A binder for this site on 2-hydroxy-6-oxo-6-phenylhexa-2,4-dienoate hydrolase, from Pseudomonadota, has to deal with grease and charge side by side. A helical stretch exposes phenylalanine and methionine side chains, with a glutamate and a lysine close by, while the neighbouring loops present arginines and backbone groups that can form hydrogen bonds. The problem is to cover the nonpolar surface without leaving the polar groups around it stripped of water and short of partners.

The target sequence is: MNIFSIPEGKYVDIGNVAGHPQRVHYHEQGSGDPVIFLHGAGTGASGYSNFKGNYPEFATAGFRSIVPDLLGYGLSSKTEEPRQYDMDFFIAGVKGLVDQLGLKNITLLGNSLGGAVALGYALKYPEDVKSLILMAPGGVEEFEAYMAMPGIANMFNVYKSGKTGPEAMRAVMSMQVVDQSLLTDEIINERAPIALTQTEASRQRLYIPNMTEQLPDLKCNVLGFWGMQDAFNPVGGADKLAKGIKNCRVVLVNQCGHWVQVEHREMFNRTCIDFMKNG

The starting design, a 67-residue minibinder, is: MSEEEKIRLVNVYALIDGKEGKAYRAIGKAKRIKEVVDKVIEERRKEYPDKELDFYLFDEDGYEIAL

Predicted structure:
Amino acid sequence: MNIFSIPEGKYVDIGNVAGHPQRVHYHEQGSGDPVIFLHGAGTGASGYSNFKGNYPEFATAGFRSIVPDLLGYGLSSKTEEPRQYDMDFFIAGVKGLVDQLGLKNITLLGNSLGGAVALGYALKYPEDVKSLILMAPGGVEEFEAYMAMPGIANMFNVYKSGKTGPEAMRAVMSMQVVDQSLLTDEIINERAPIALTQTEASRQRLYIPNMTEQLPDLKCNVLGFWGMQDAFNPVGGADKLAKGIKNCRVVLVNQCGHWVQVEHREMFNRTCIDFMKNG
Amino acid sequence: MSEEEKIRLVNVYALIDGKEGKAYRAIGKAKRIKEVVDKVIEERRKEYPDKELDFYLFDEDGYEIAL
């Protein structure tokens, strides 16, 4: 068992990104067409902690599940360089993984920041991407509307209070899910040690620039999800996805916050697998 | 053009009583942007004289900054 409360997976060196050697940590299970699971920007986030209830079932269904940690997160490389954690950097991290593993016909599945990275990737490298699964993706909202969200205000209030560590993490995450029983000690223990490895640079960027005007350029099939009680990304983003993307449908989920793949795991897995098999 | 003459946008986030957040835009030449931001903040203090206000600044690329 490594010193983190997540299992250690595989590493791949992706060469220089932004002038420095980078290494991506990932979990892998199954064979067949690849699906890459991209986690959000929460403190202490990793692919495992976000998708451990999801990716094994996709593998059982006949897909190759690939669950990376974004650069700056989990057990992947972390830079202290100010302002480095922008969309191009995250996309380059994923592209490096794709190239090193020789992946083709990819489904990108992403939540929040990971959804924005999936969108940006598909806009930049459409030939790599078969389909997208997007759960409350960042990058489809203006700064003012995003910053007015109650989850954002709670996050700043917690940080202002001086609370740190697991207590602060739980307080911020309380706005992430509707059912508070989902915020188990296990989830906190998976995140807290990882959070200690993250640099201030990785927390510096809060807002993801709006990509709504570029949505019509997406050619692949898209499945979206949005929790009706999402306290971080305004639910109106679901309408923007459905209107902007030619081949898109979006599942709105009541009694669900920002973490649909955890909050409604069985429905999420079933719906995604059907989409990947049947369109 | 010089960096000081470029137009900057600074987003001013106000946390009101630790519960509600609102964002305001400060736009001006880089050399004057601190004065513009200070004015936006002063206007919020006048607007909410009996509230606890905390301010955070973000540049146009979404990064938290200090001036």

Nothing here was measured experimentally; the structures and the effects on binding are all computed predictions.

The binder lays three strands against the target's helices, and the loop after its third strand meets the target's loops. Each design makes one edit to the parent, meaning the best binder up to that point.

We begin with E64→Q, in the loop after the third strand, where the glutamate's backbone forms a hydrogen bond with the backbone of target Q204. The design is predicted to bind better and becomes the parent. Glutamine keeps the same bond, so the contacts do not explain the gain. Removing a charge at the edge of the interface may lower the cost of shedding water.

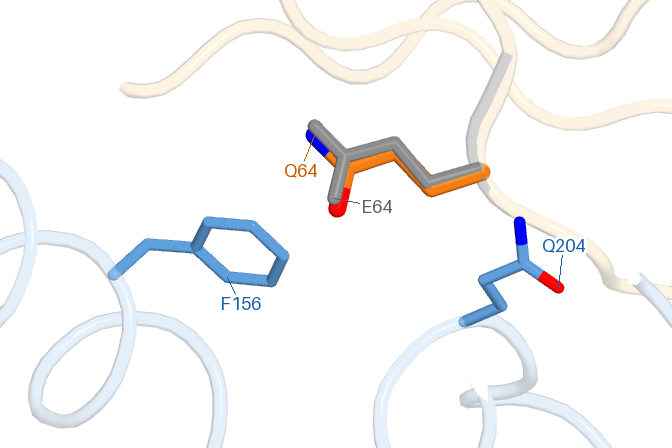
The E64→Q edit near target F156 and Q204, with the old side chain in gray, the new one in orange and target residues in blue. The close-ups each come from a single predicted structure, whose polar contacts are dashed; the text goes by what most predictions agree on, which may be fewer bonds.

D54→A changes an aspartate on the third strand that lies against target K160 and forms a salt bridge with it. Computed binding goes down, and D54 stays. Alanine still touches the lysine but cannot pair with its charge. Binder G62 picks up a backbone hydrogen bond with target Y207, apparently too little to make up for the salt bridge.

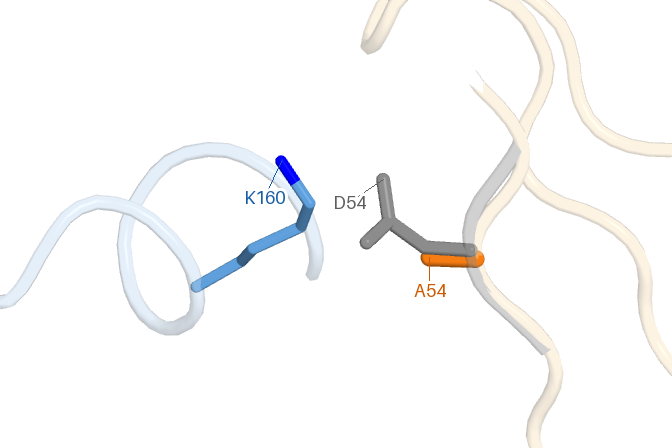
The D54→A edit beside target K160.

G18→S adds a side chain in the loop between the first two strands, where the glycine only grazes target A153 and N157. By the model, this design is far less likely to bind, and it is set aside. It has no reliable placement on the target, so there are no new contacts to read. The turn may need a backbone conformation that comes easily only to glycine, or there may be no room beside the helix.

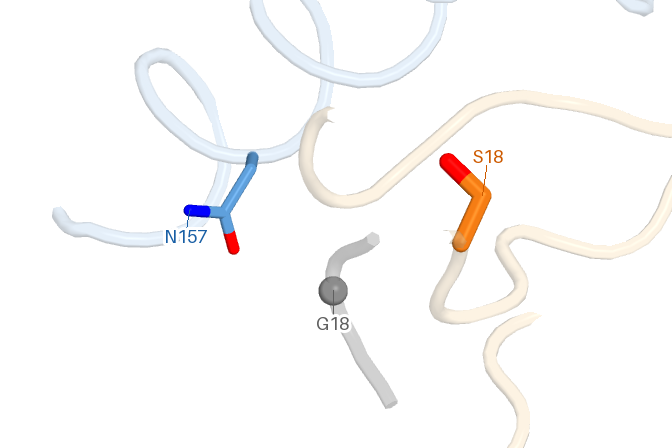
The G18→S variant laid onto the parent's pose, with target N157.

On the third strand, D59→L replaces an aspartate that forms a salt bridge with target R83. The modelled interaction gets much weaker, so the aspartate is kept. The model cannot settle on a bound arrangement. Leucine branches much as aspartate does but offers a guanidinium group neither charge nor hydrogen bonds, which suggests that the ion pair helps locate this end of the binder.

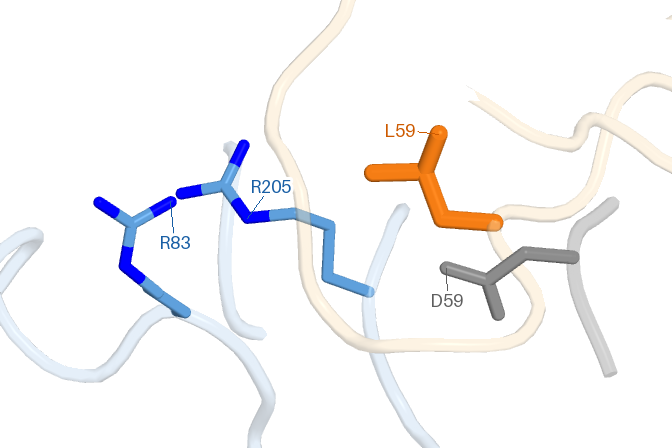
The D59→L edit with target R83 and R205.

In the loop just beyond, D61→W alters another salt-bridge partner of target R83, one whose backbone also hydrogen-bonds to target R205. Computed binding falls sharply and the parent stands. With the docking uncertain, I can only infer that losing the charge and fitting a large indole into a short loop together cost too much.

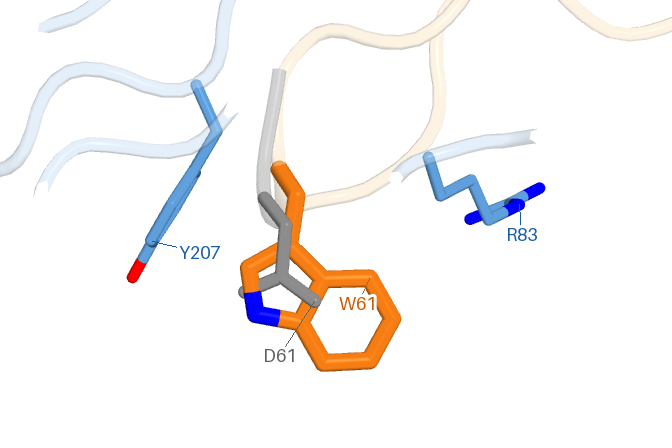
The D61→W edit with target R83 and Y207.

I65→D puts a carboxylate farther along that loop, where isoleucine makes only glancing contact with target R83. This design is predicted to bind far worse and is dropped. No dependable complex emerges, despite the opposite charge nearby. The isoleucine may matter mainly to the binder itself, supplying nonpolar packing that holds the loop in shape.

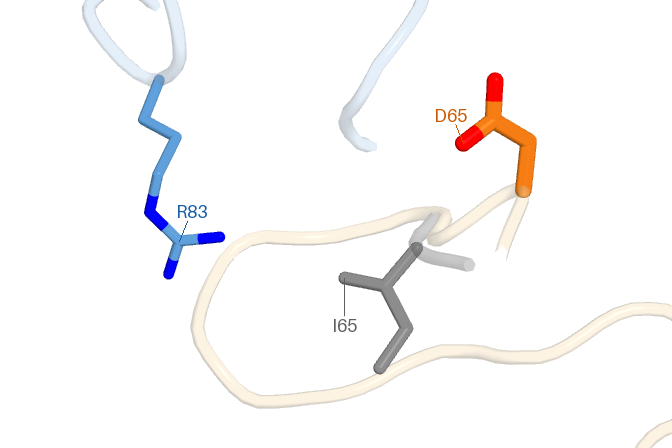
The I65→D variant superimposed on the parent's pose, near target R83.

G21→A adds a methyl group on the second strand, where glycine lightly brushes target M147, A148 and A153. The modelled interaction becomes much weaker, and glycine is retained. Alanine brushes the same residues, but binder L15 loses its contact with target N157, while binder Y13 gains a hydrogen bond to the backbone of target M147. The strand probably runs so close to the target that even a methyl shifts how the sheet sits.

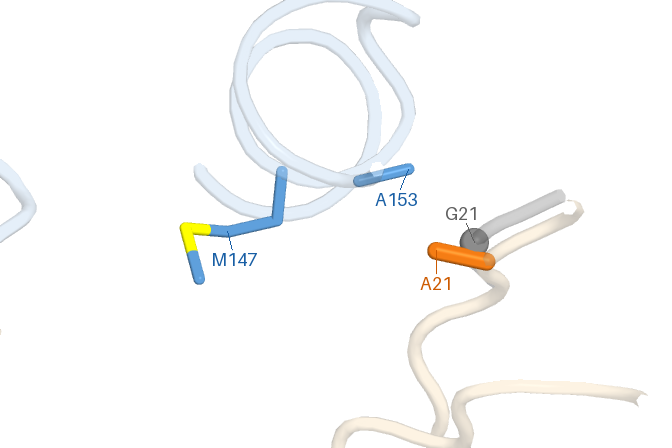
The G21→A edit facing target M147 and A153.

F58→L changes a third-strand residue whose ring nestles among target F143, M147, F156 and L206. Computed binding goes down a long way, so F58 remains. The model gives no trustworthy position for this variant. Leucine is hydrophobic too, but it presumably lacks the reach and broad face needed to span the helical patch and the target's loop.

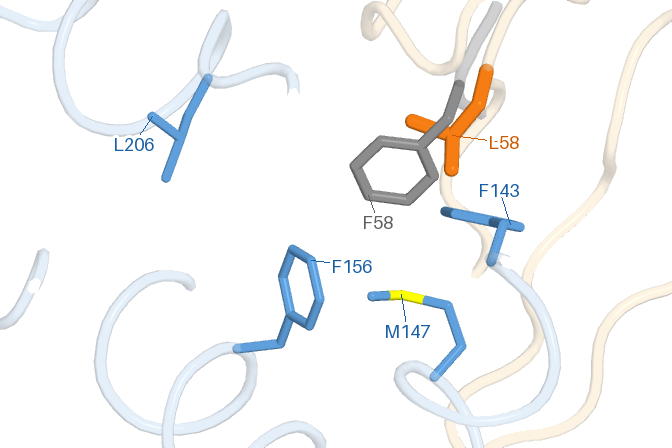
The F58→L edit among target F143, M147, F156 and L206.

On the first strand, Y13→L replaces a tyrosine resting on target M147 and F156. The design is predicted to bind worse and is not carried forward. Leucine reaches the same target residues, yet binder L15 comes away from target N157, and binder F58 from target M147. The ring seems to help seat its neighbours as well as covering its own patch.

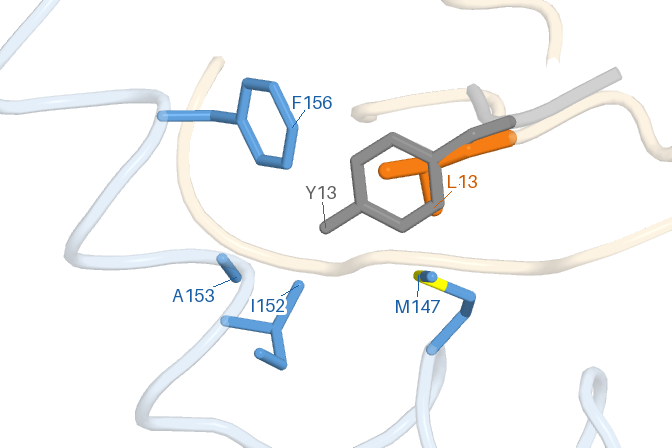
The Y13→L edit with target M147, I152, A153 and F156.

Y63→D acts on a loop tyrosine that lies against target R83, Q204 and R205 and hydrogen-bonds to the backbone of R83. Binding is much less likely, by the model, and the tyrosine stays. No bound geometry can be assigned with confidence. Although aspartate complements the arginines in charge, it is probably too short to replace either the ring's packing or its hydrogen bond.

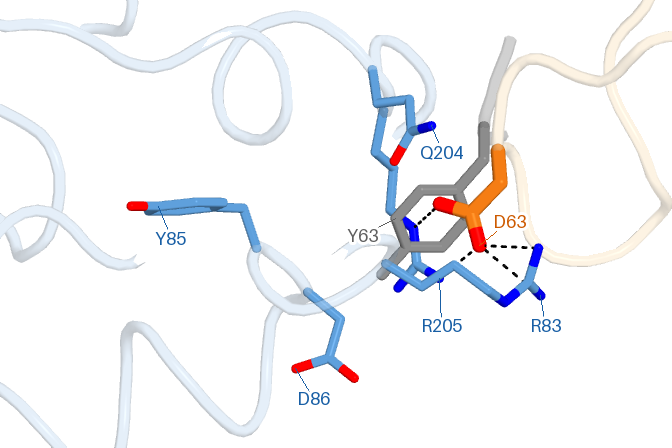
The Y63→D edit with target R83, Y85, D86, Q204 and R205.

N11→Y changes a small polar residue on the first strand that sits against target F143. Computed binding goes up, and the new parent carries Y11 along with Q64. The tyrosine has the same partner as the asparagine. The likely gain is in the quality of that contact, since an aromatic ring covers a phenylalanine better than an amide does and gives up its water more readily.

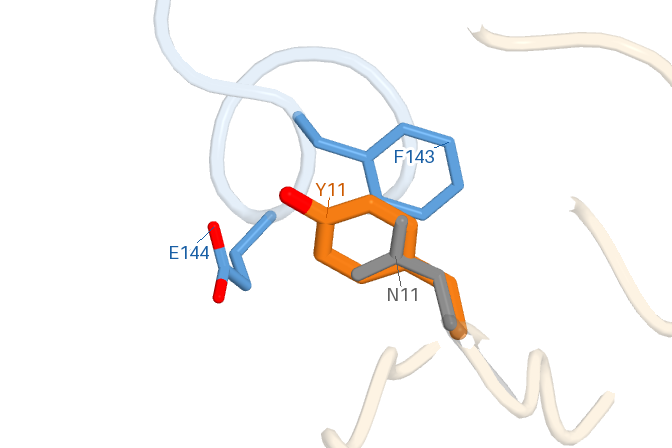
The N11→Y edit beside target F143 and E144.

D61→Y returns to the loop aspartate, which in this parent forms a salt bridge with target R83. The modelled interaction gets weaker, so D61 is kept. Tyrosine makes a hydrogen bond from its backbone to target R205, but the ion pair is gone. Both aromatic replacements do worse than aspartate, pointing to the lost charge as a shared cause. Tyrosine's milder penalty could reflect its smaller ring, though the parents also differ.

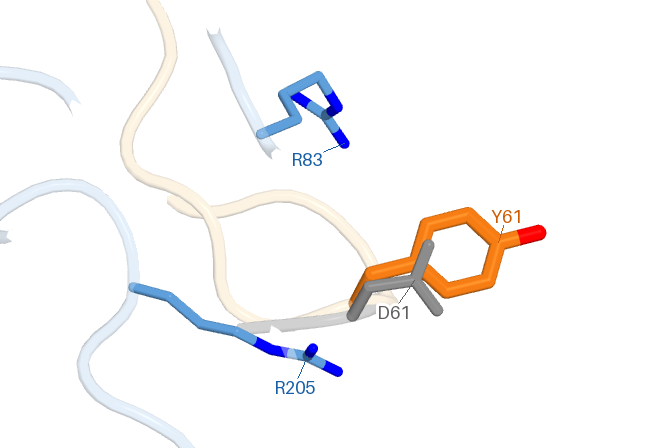
The D61→Y edit with target R83 and R205.

G21→M places a long, flexible side chain where the second-strand glycine skims target M147, A148 and A153. This design is predicted to bind much worse and is discarded. The model finds no convincing way to dock it. Taken with alanine, the result suggests that there is no space for a side chain here, even one that suits the nonpolar surroundings.

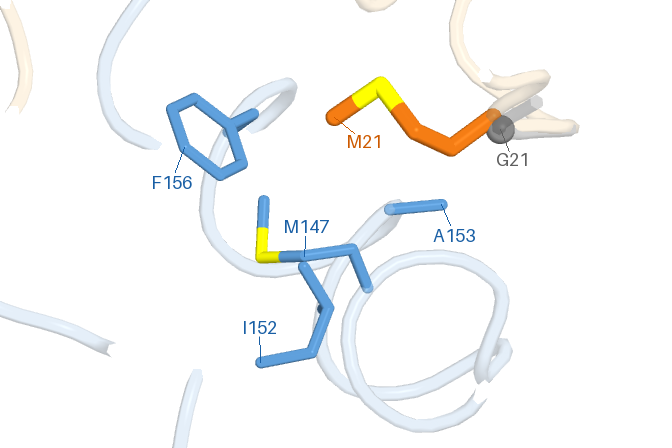
The G21→M edit with target M147, I152, A153 and F156.

With Y13→I, a β-branched residue takes the place of the ring lying on target M147 and F156. Computed binding drops steeply, leaving the parent unchanged. Isoleucine keeps M147 but loses F156. Binder L15 also loses F156, binder A23 leaves target F143, and the backbone bond between binder Q64 and target Q204 breaks, while binder Y11 gains contact with target E144. Neither aliphatic residue matches tyrosine, and isoleucine's bulk near the backbone may disturb the seating of the sheet more widely than leucine does.

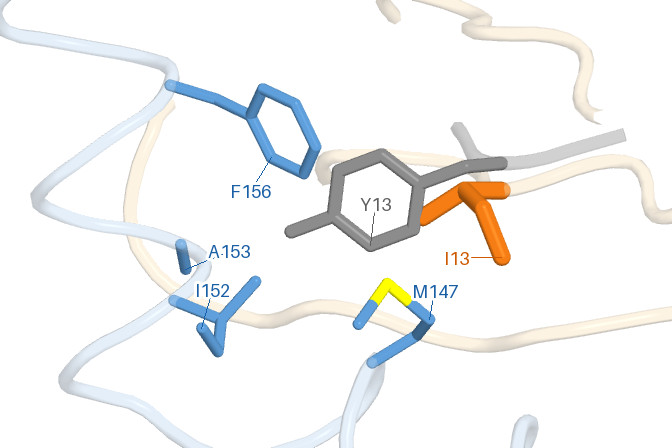
The Y13→I edit with target M147, I152, A153 and F156.

I65→E brings a longer acid to the loop position where isoleucine just reaches target R83. By the model, the design is far less likely to bind, and I65 stays. As with aspartate, its placement is unresolved. The extra methylene rescues nothing, which fits a need for nonpolar bulk here, or a poor tolerance for more negative charge near binder D59 and D61.

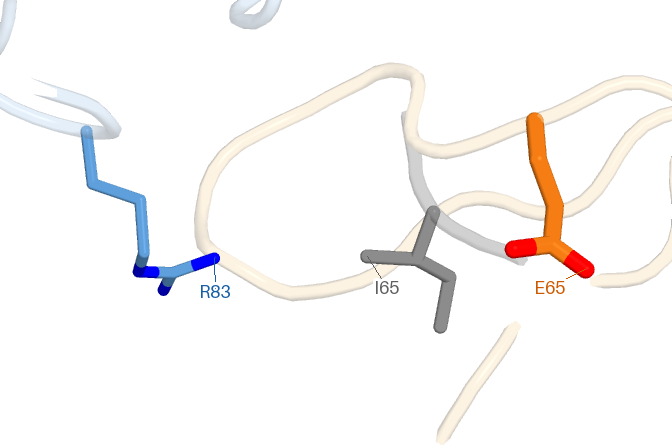
The I65→E variant overlaid on the parent's pose, with target R83.

Y56→F removes the hydroxyl from a third-strand tyrosine that leans on target F156. Computed binding is essentially unchanged, and the parent keeps its tyrosine. Phenylalanine makes the same contact, so the ring appears to do the work, with little help from the hydroxyl.

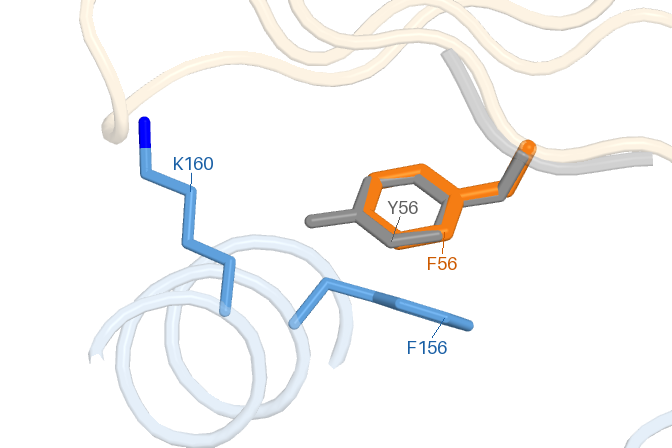
The Y56→F edit beside target F156 and K160.

Y56→W puts a larger ring in place of that same tyrosine against target F156. The modelled interaction gets stronger, and this design becomes the parent. Tryptophan holds on to F156 and also reaches target K160. The indole probably covers more nonpolar surface, including the lysine's aliphatic stem, and the lysine still forms its salt bridges with binder E52 and D54.

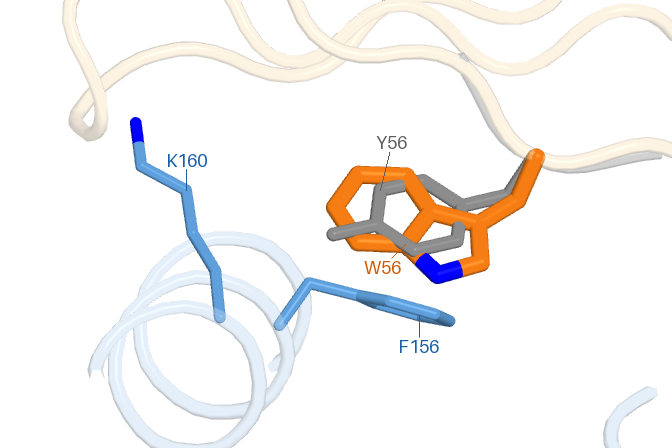
The Y56→W edit beside target F156 and K160.

The best design of the series therefore combines E64→Q, N11→Y and Y56→W. It is predicted to bind far better than the starting design, and its interface is modelled with confidence.

Its sequence is: MSEEEKIRLVYVYALIDGKEGKAYRAIGKAKRIKEVVDKVIEERRKEYPDKELDFWLFDEDGYQIAL

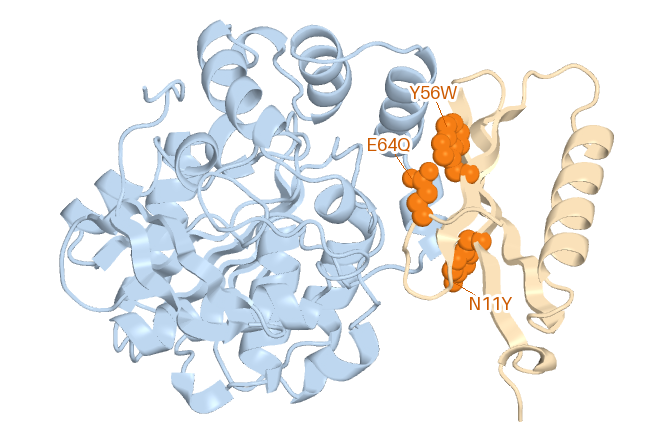
The whole final complex, with the target in pale blue, the binder in pale orange and the side chains that differ from the start as orange spheres.

For this target, the predictions favor a sheet with an aromatic face over target F143, M147 and F156. Binder F58 spans that patch and reaches target L206, with Y13 alongside, and the aliphatic replacements tried at these positions all lower computed binding. On the flanks, more ring surface is favored: tyrosine at binder position 11 against target F143, and tryptophan at position 56 against target F156 and K160. Binder L15 and A23 complete the packing, though neither is varied here.

Around that face, the predictions favor acids where they can pair directly, with binder D54 at target K160 and binder D59 and D61 at target R83. Binder E52 and R25 also pair with target K160 and E144, respectively, but their contributions are untested. Nearby arginines are not reason enough to add an acid, since the binder's loop does better in the model with tyrosine at 63, neutral glutamine at 64 and isoleucine at 65, while its backbone hydrogen-bonds to the target's loop. The changes to avoid are trading away the central rings, removing the paired aspartates, making positions 63 to 65 acidic, and adding side chains at binder G18 or G21, where even a small one carries a large predicted cost.